Student: The target is a DUF2087 domain-containing protein from Bacillales.

Target sequence: MKSSTNEAYKASVINNFMTREGRLRHIPAQYKKKLVILEHLVEQLEEGRVYPEKEINAYIQTYHEDFATIRREFIIHEYMSRDREMYVRNPRERWTKWEEV

Starting nanobody sequence: QVQLQESGGGLVQPGGSLRLSCAASGFLFEDDTMSWVRQAPGEGREWVSVISGDGDSTYYVDSVKGRFTIARDNVKNTLYLLMDSLKSDDTAVYYCAKDRLNSRGRIDRYWGQGTQVTVSS

Predicted complex (target, then binder):
């Protein structure tokens, strides 16, 4: 299995794209790295919990100014689901997995 | 300090109805999104319904859509959950909750001690 290799890769991507203060330097251009970062940002949210759009925007803004792009990516890759202005953090089973890319 | 006190739970038969209430104090109730969260024995917490501060936006988990109605009274600082067509699967402790994202990107969680709803024939 590649568990320790995957952990090392994830740690490397996070270290390269996140500042020491925990902010995102920029959204990765490479698809696999982007998924790692998206997962890192979304996994702190509680599974099944509902976040109003303004709250999820503010959450993302603590990391990066382009909250609309990141919020959309959360939906595209199934990290979250949207019902109008309410966002739900999906179970990890639904996520697009960076390990499989 | 934030205080949330739930009431209105009880034992009902399938198909029955209940109205849950949550008395809130210690914060500006009218500005805050409020939630009903339930937890059955041996299960995780489920966000059942959410309502915006002004009451204009609501959310319901699929399993309760069409049966439950969330409402708020910003004069009385009270949150409600009207539960119709109750099923055994609705058996849980129901919590009134408020959460807010703080300035450090973390979520502060406040909820009461809960009220038991038991649906059994």
């Amino acid at each position: 299995m590649k568990s320790s290799t995957n952990e090392a890769y994830k740690a490397s991507v996070i270290n390269n794209f996140m500042t020491r203060e925990g902010r995102l330097r920029h959204i990765p251009a490479q698809y696999k790295k982007k998924l790692v970062i998206l997962e890192h940002l979304v996994e702190q949210l509680e599974e099944g919990r509902v976040y109003p759009e303004k709250e999820i925007n503010a959450y993302i803004q603590t990391y990066h100014e382009d909250f609309a792009t990141i919020r959309r990516e959360f939906i595209i890759h199934e990290y979250m689901s949207r019902d109008r202005e309410m966002y739900v953090r999906n179970p990890r089973e639904r996520w697009t997995k960076w390990e499989e890319v | 300090q934030v205080q949330l006190q739930e009431s209105g739970g009880g034992l009902v038969q399938p198909g029955g109805s209940l109205r849950l209430s949550c008395a809130a104090s210690g914060f500006l109730f009218e500005d805050d999104t409020m939630s009903w969260v339930r937890q059955a024995p041996g299960e995780g917490r489920e966000w059942v319904s959410v309502i915006s501060g002004d009451g204009d936006s609501t959310y319901y988990v699929d399993s309760v859509k069409g049966r439950f109605t969330i409402a708020r009274d910003n004069v009385k600082n009270t949150l409600y959950l009207l539960m119709d067509s109750l099923k055994s699967d609705d058996t849980a402790v129901y919590y009134c909750a408020k959460d807010r994202l703080n300035s450090r990107g973390r979520i502060d969680r406040y909820w009461g001690q809960g009220t038991q709803v038991t649906v059994s024939s």

Tutor: Every structure and outcome here is a computed prediction, not a laboratory measurement.

Student: Numbering sequentially along each chain, what does Tyr59Val do in the binder's CDR2?

Tutor: The binder's Tyr59 lies against target Val50, Asp83, Met86 and Val88. The mutant ranks far worse than the starting design, and its place on the target becomes uncertain. Valine is probably too short to cover this largely hydrophobic patch as the aromatic ring does.

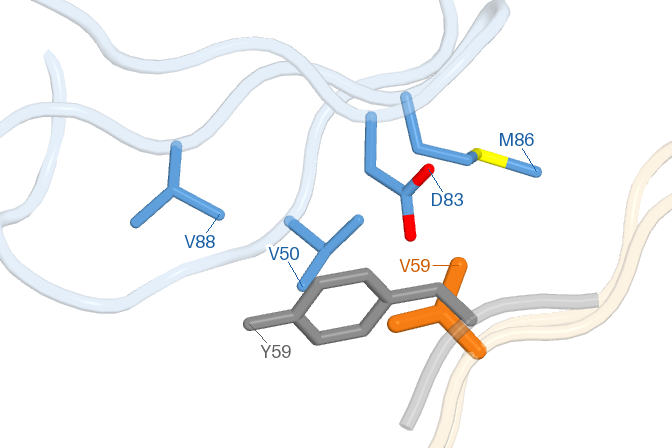
Binder edit Tyr59Val, with the old side chain gray, the new one orange, and target Val50, Asp83, Met86 and Val88 blue. The close-ups each come from a single predicted structure, whose polar contacts are dashed; the description keeps to bonds found in a majority of the models.

Student: What about Asp99Pro/Gly105Arg in CDR3?

Tutor: Asp99 forms a salt bridge with target Arg49, while Gly105 grazes target Tyr59 and Thr62. The calculation disfavors this pair and gives no reliable binding arrangement. Proline removes a negative charge and constrains the backbone, and arginine adds bulk, so either could be responsible.

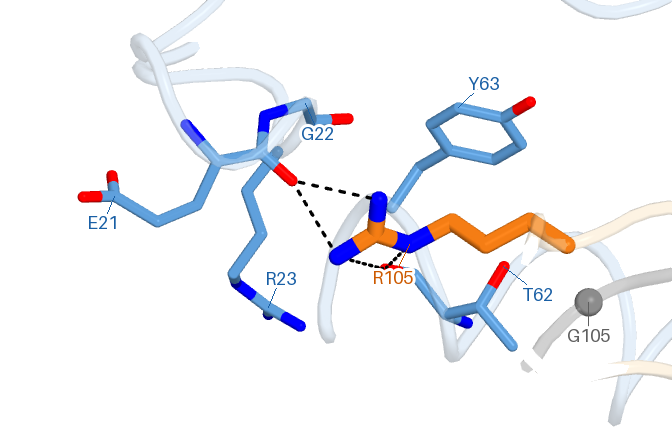
Binder edit Gly105Arg near target Glu21, Gly22, Arg23, Thr62 and Tyr63.

Student: How does Tyr59Leu/Gly105Phe fare?

Tutor: It replaces the ring over target Val50, Met86 and Val88, along with the glycine near target Thr62. A much weaker binder is expected, with no dependable contacts to inspect. Leucine is hydrophobic but lacks tyrosine's flat face, which may matter, although the added phenylalanine clouds the comparison.

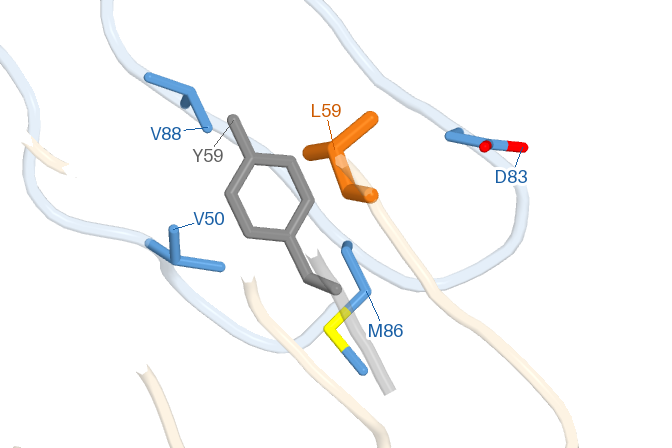
Binder edit Tyr59Leu beside target Val50, Asp83, Met86 and Val88.

Student: And Ser57Thr/Asp99Ser?

Tutor: Ser57 in CDR2 hydrogen-bonds to target Glu85, and Asp99 pairs with target Arg49. This mutant ranks far worse, and its docking is unresolved. Threonine keeps a hydroxyl, whereas serine at 99 gives up the charge, making that the more obvious suspect, though neither edit is tested alone.

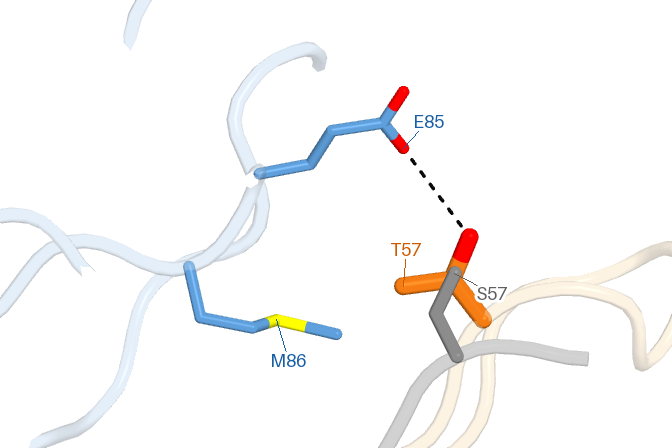
Binder edit Ser57Thr next to target Glu85 and Met86.

Student: What happens with Thr58Tyr/Asp99Pro?

Tutor: Thr58 in CDR2 only brushes target Arg84 and Met86, while Asp99 supplies the bridge to target Arg49. The pair is strongly disfavored. No trustworthy complex emerges, but proline again removes the acid, and a large ring at 58 may be hard to accommodate.

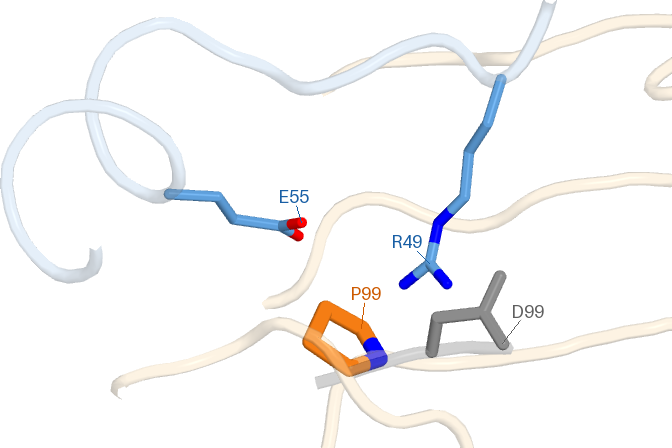
Binder edit Asp99Pro with target Arg49 and Glu55.

Student: What comes of Val50Phe/Asp99Ala?

Tutor: The binder's Val50, in CDR2, rests against the target's Val50 and Met86, and Asp99 faces target Arg49. The result ranks far worse, without a settled position on the target. Phenylalanine might crowd a snug hydrophobic contact, and alanine cannot make a salt bridge.

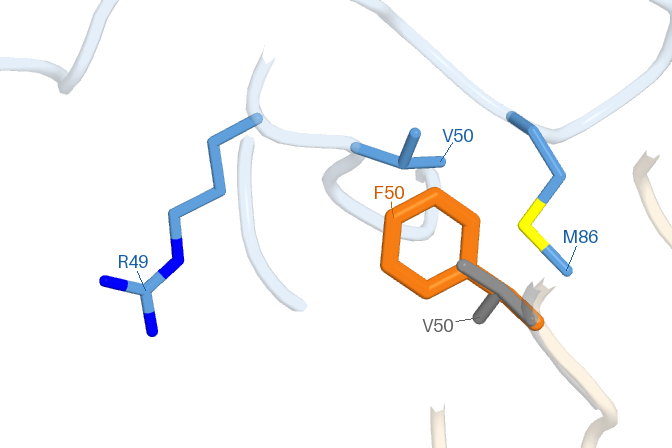
Binder edit Val50Phe, laid onto the earlier design's pose, near target Arg49, Val50 and Met86.

Student: And Val50Ser/Leu101Met?

Tutor: Binder Val50 meets target Val50 and Met86, and Leu101 in CDR3 leans on target Tyr59. This is expected to be a much weaker binder, and its geometry is uncertain. Small, polar serine may leave hydrophobic surface uncovered, or flexible methionine may fit less well than leucine. The starting design remains the current lead.

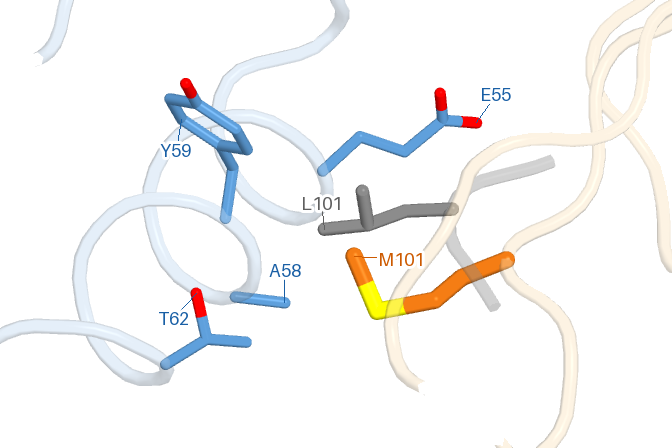
Binder edit Leu101Met, laid onto the earlier design's pose, beside target Glu55, Ala58, Tyr59 and Thr62.

Student: What does Ile107Val do?

Tutor: Ile107 in CDR3 sits against target Arg49. The mutant ranks better and becomes the current lead. Valine, one carbon smaller, makes only glancing contact with that arginine. The contacts do not explain the gain, though a bulky hydrophobic group may be a poor neighbor for this charged residue.

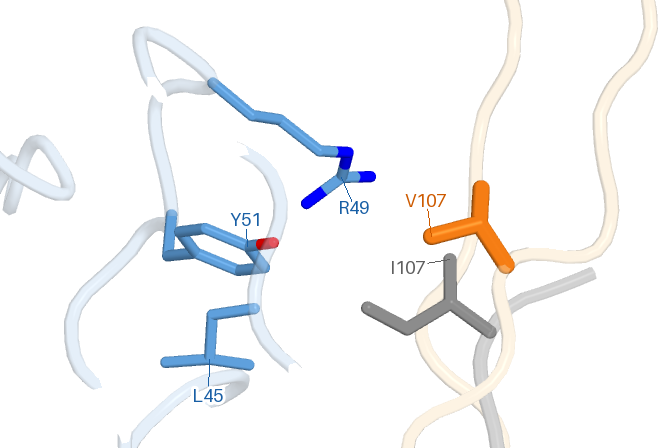
Binder edit Ile107Val among target Leu45, Arg49 and Tyr51.

Student: With Val107 carried forward, how does Arg100Gln/Leu101Arg compare?

Tutor: In the current lead's CDR3, Arg100 lightly touches target Arg49 and Glu55. Leu101 nestles among target Leu45, Tyr51, Glu55 and Tyr59, with a backbone hydrogen bond to that glutamate. The calculation strongly disfavors the mutant and cannot place it reliably. A charge at 101 probably suits those mostly hydrophobic neighbors poorly, although losing Arg100 could contribute.

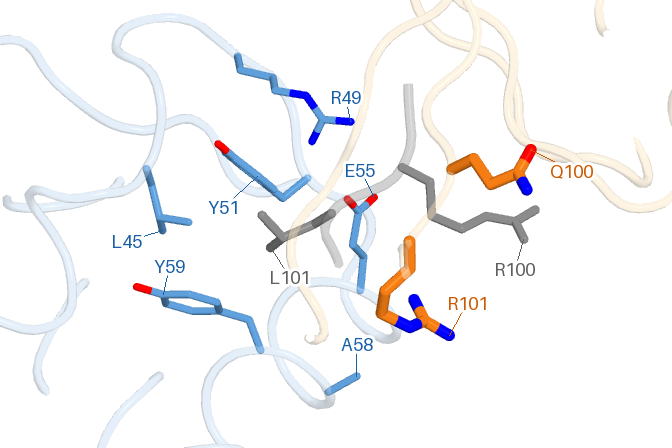
Binder edits Arg100Gln/Leu101Arg, laid onto the earlier design's pose, near target Leu45, Arg49, Tyr51, Glu55 and Tyr59.

Student: What about Asn102Arg/Gly105Trp, also in CDR3?

Tutor: Asn102 has no consistent partner, and Gly105 skims target Gln44 and Tyr59. This mutant is expected to be a stronger binder, so both edits join the current lead. Trp105 rests on target Thr62, while Arg102 still finds no steady contact. Elsewhere, binder Arg104 gains packing and a hydrogen bond with the backbone of target Gly22, and binder Thr58 gains a backbone hydrogen bond to target Arg84. Binder Asp99 loses its salt bridge and backbone hydrogen bond to target Arg49, and binder Leu101 leaves target Leu45. The benefit may come from the loop resettling, and neither edit can take sole credit.

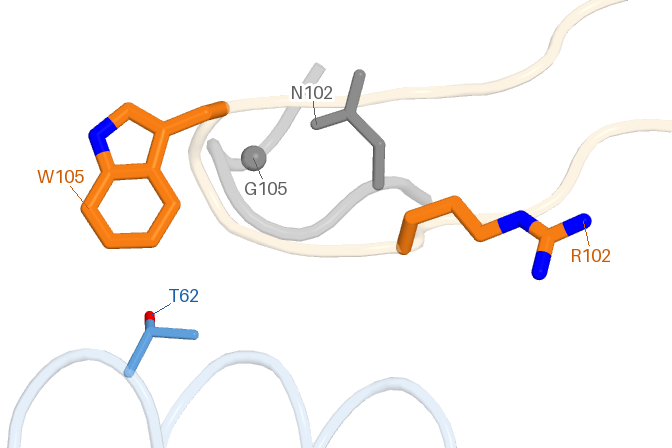
Binder edits Asn102Arg/Gly105Trp with target Thr62, the old binder laid onto the new pose.

Student: What is the effect of Arg104Val?

Tutor: Arg104 in CDR3 lies along target Gly22, Tyr59, Thr62 and Tyr63. It hydrogen-bonds to the backbones of target Gly22 and Thr62, and makes a backbone hydrogen bond with target Gln44. The mutant ranks far worse. Valine retains contact only with the two tyrosines. Binder Trp47 picks up target Gly48, but binder Ser57, Leu101 and Trp105 each lose some packing. This single edit suggests that arginine's reach and hydrogen-bond donors anchor the loop.

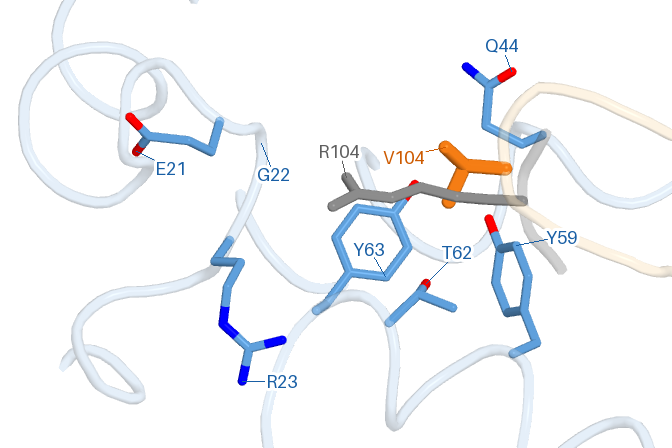
Binder edit Arg104Val among target Gly22, Gln44, Tyr59, Thr62 and Tyr63.

Student: And Arg100Lys/Arg104Asp?

Tutor: Arg100 is loosely against target Arg49 and Glu55, while Arg104 reaches the backbones of target Gly22 and Thr62. The pair is heavily disfavored. Lys100 keeps the same light contacts, but Asp104 has no lasting partner, and binder Asp99 regains its bridge to target Arg49 without rescuing the design. Losing the network around 104 is the likelier cause.

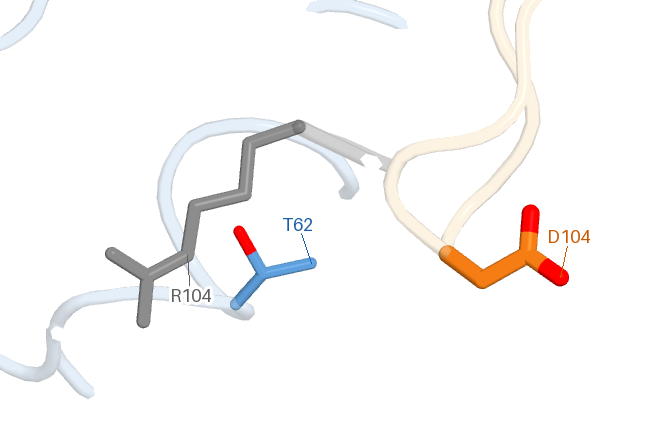
Binder edit Arg104Asp with target Thr62, the old binder laid onto the new pose.

Student: Back in CDR2, how does Tyr59Ile fare?

Tutor: The binder's Tyr59 now covers target Val50, Met86 and Val88. With isoleucine, the design ranks worse. The new side chain touches target Val50, Asp83 and Met86 but misses Val88. Among other shifts, binder Trp47 loses target Val50, and binder Thr58 loses its hydrogen bond to target Arg84. As with valine and leucine, a branched aliphatic group seems unable to replace the broad ring.

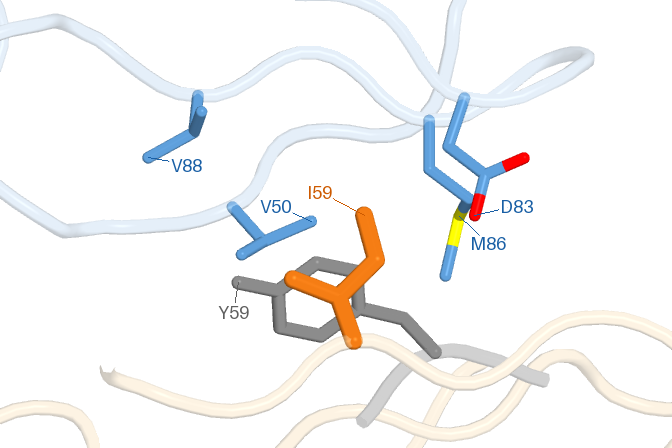
Binder edit Tyr59Ile against target Val50, Asp83, Met86 and Val88.

Student: What happens with Tyr59Asp/Arg104Tyr?

Tutor: These edits replace the ring on target Val50, Met86 and Val88 and the arginine bonded to target Gly22 and Thr62. Much weaker binding is predicted, with no convincing placement. Aspartate would put a charge on a hydrophobic patch close to target Asp83, and tyrosine probably cannot reproduce arginine's hydrogen bonds.

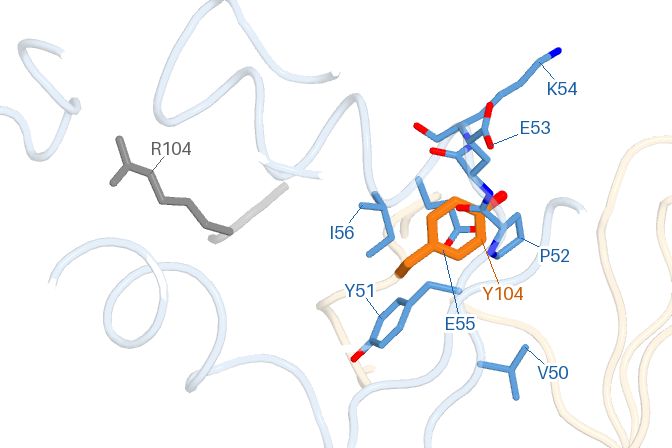
Binder edit Arg104Tyr, laid onto the earlier design's pose, with target residues Val50 through Ile56.

Student: And Leu101Lys/Arg104Tyr?

Tutor: Leu101 contacts target Tyr51, Glu55 and Tyr59, and Arg104 spans target Gly22, Tyr59, Thr62 and Tyr63. This mutant ranks far worse, leaving the complex poorly defined. Lysine, like arginine earlier, may be too polar for leucine's site, but its effect cannot be separated from the loss of Arg104.

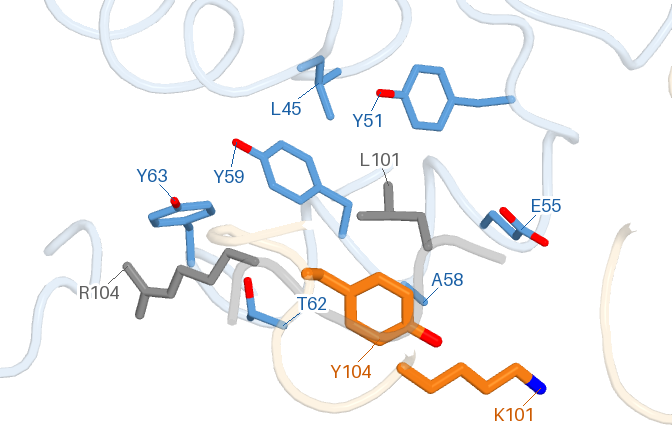
Binder edits Leu101Lys/Arg104Tyr near target Tyr51, Glu55, Tyr59, Thr62 and Tyr63.

Student: What does Arg104Ile/Arg109His do?

Tutor: Arg104 holds the target backbone at Gly22 and Thr62. Arg109, also in CDR3, forms a salt bridge with target Glu46 while sitting near the like charge of target Arg49. The calculation strongly disfavors the pair, and the new contacts are uncertain. Histidine might ease that repulsion but would likely weaken the bridge, and isoleucine's side chain cannot form hydrogen bonds.

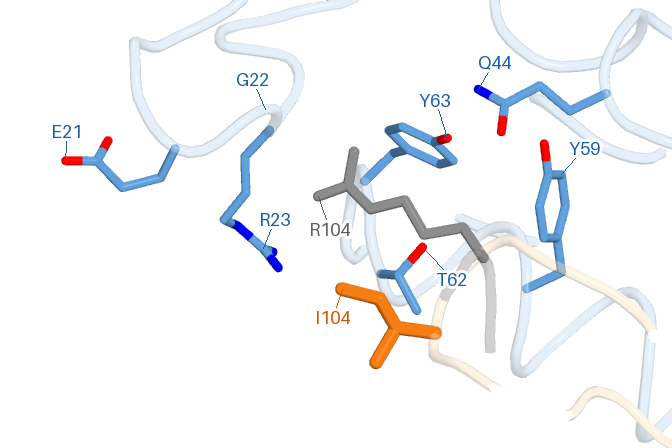
Binder edit Arg104Ile beside target Gly22, Gln44, Tyr59, Thr62 and Tyr63.

Student: How about Asp99Glu/Val107Asp?

Tutor: In the current lead, Asp99 touches target Arg49 without a salt bridge, and Val107 scarcely reaches it. The mutant ranks far better and becomes the current lead. Asp107 forms a salt bridge with target Arg49, while Glu99 lies against that same arginine. Binder Trp47, Arg100 and Arg109 gain packing with target Gly48, Glu55 and Arg49, respectively, though binder Leu101 loses its packing with target Glu55. A complementary charge at 107 is a plausible explanation, but the longer acid at 99 may share the credit.

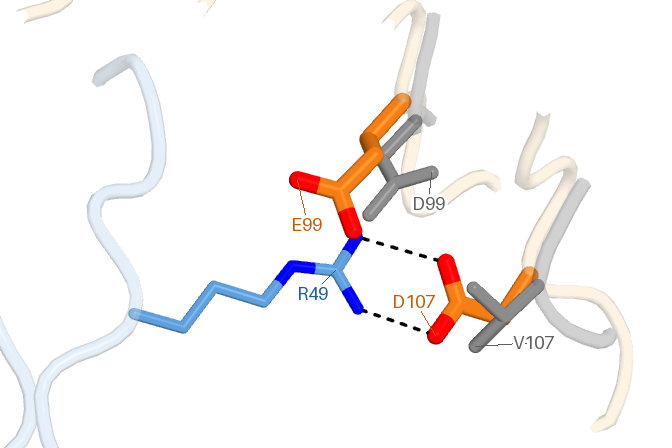
Binder edits Asp99Glu/Val107Asp around target Arg49.

Student: And Trp105Gly/Asp107Ile?

Tutor: This restores two starting residues, replacing the tryptophan on target Thr62 and the aspartate paired with target Arg49. A much weaker binder is expected. Gly105 only brushes target Gln44 and Tyr59, and Ile107 meets target Arg49 with no charge to offer. Binder Glu99 takes over the salt bridge, while binder Arg104 loses its hydrogen bond to target Gly22. A bridge from 99 apparently cannot make up for both reversions.

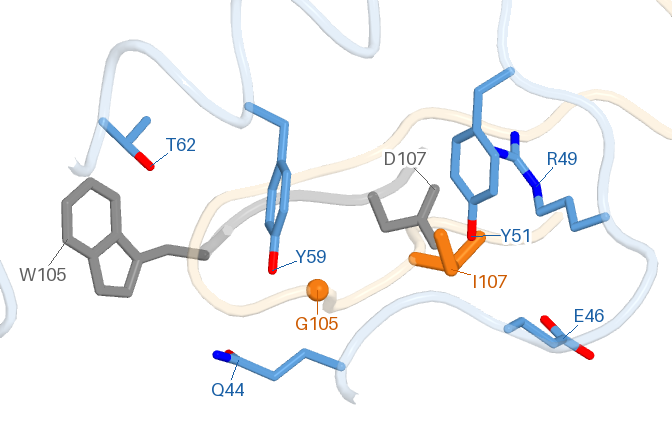
Binder edits Trp105Gly/Asp107Ile near target Gln44, Arg49, Tyr59 and Thr62.

Student: Which design comes out best overall?

Tutor: The one carrying Asp99Glu/Asn102Arg/Gly105Trp/Ile107Asp, all in CDR3. It ranks far better than the start, and its interface is predicted with confidence.

Final sequence: QVQLQESGGGLVQPGGSLRLSCAASGFLFEDDTMSWVRQAPGEGREWVSVISGDGDSTYYVDSVKGRFTIARDNVKNTLYLLMDSLKSDDTAVYYCAKERLRSRWRDDRYWGQGTQVTVSS

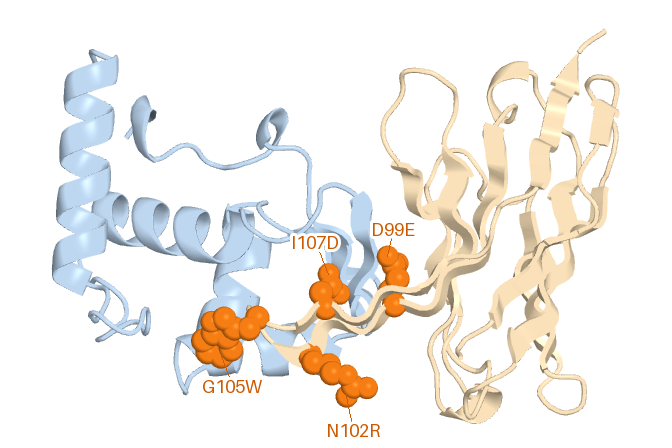
The whole final complex, with the target pale blue, the binder pale orange, and side chains that differ from the start as orange spheres.

Student: So what does this target want from a binder?

Tutor: The predictions most clearly favor two binder residues, each tested by single edits. Tyr59 spreads an aromatic ring over target Val50, Met86 and Val88, and Arg104 provides a long hydrogen-bond donor that reaches the target backbone at Gly22 and Thr62.

Paired edits point to acids at binder 99 and 107 around target Arg49, a compact hydrophobic residue at binder 50, and leucine at binder 101 against target Tyr51 and Tyr59. Binder Trp105, on target Thr62, is favored together with Arg102.

Other modelled contacts look worth preserving, though none is tested alone. Binder Thr33 meets target Pro52, binder Trp47 lies across target Glu46 and Gly48 through Val50, and binder Ser57 and Thr58 hydrogen-bond to target Glu85 and Arg84. Binder Arg45 and Arg109 both pair with target Glu46.

On the binder, the predictions argue against shrinking the ring at 59 or replacing Arg104 and, less directly, against putting a positive charge at 101, removing the acid at 99, or returning a bulky hydrophobic side chain to 107.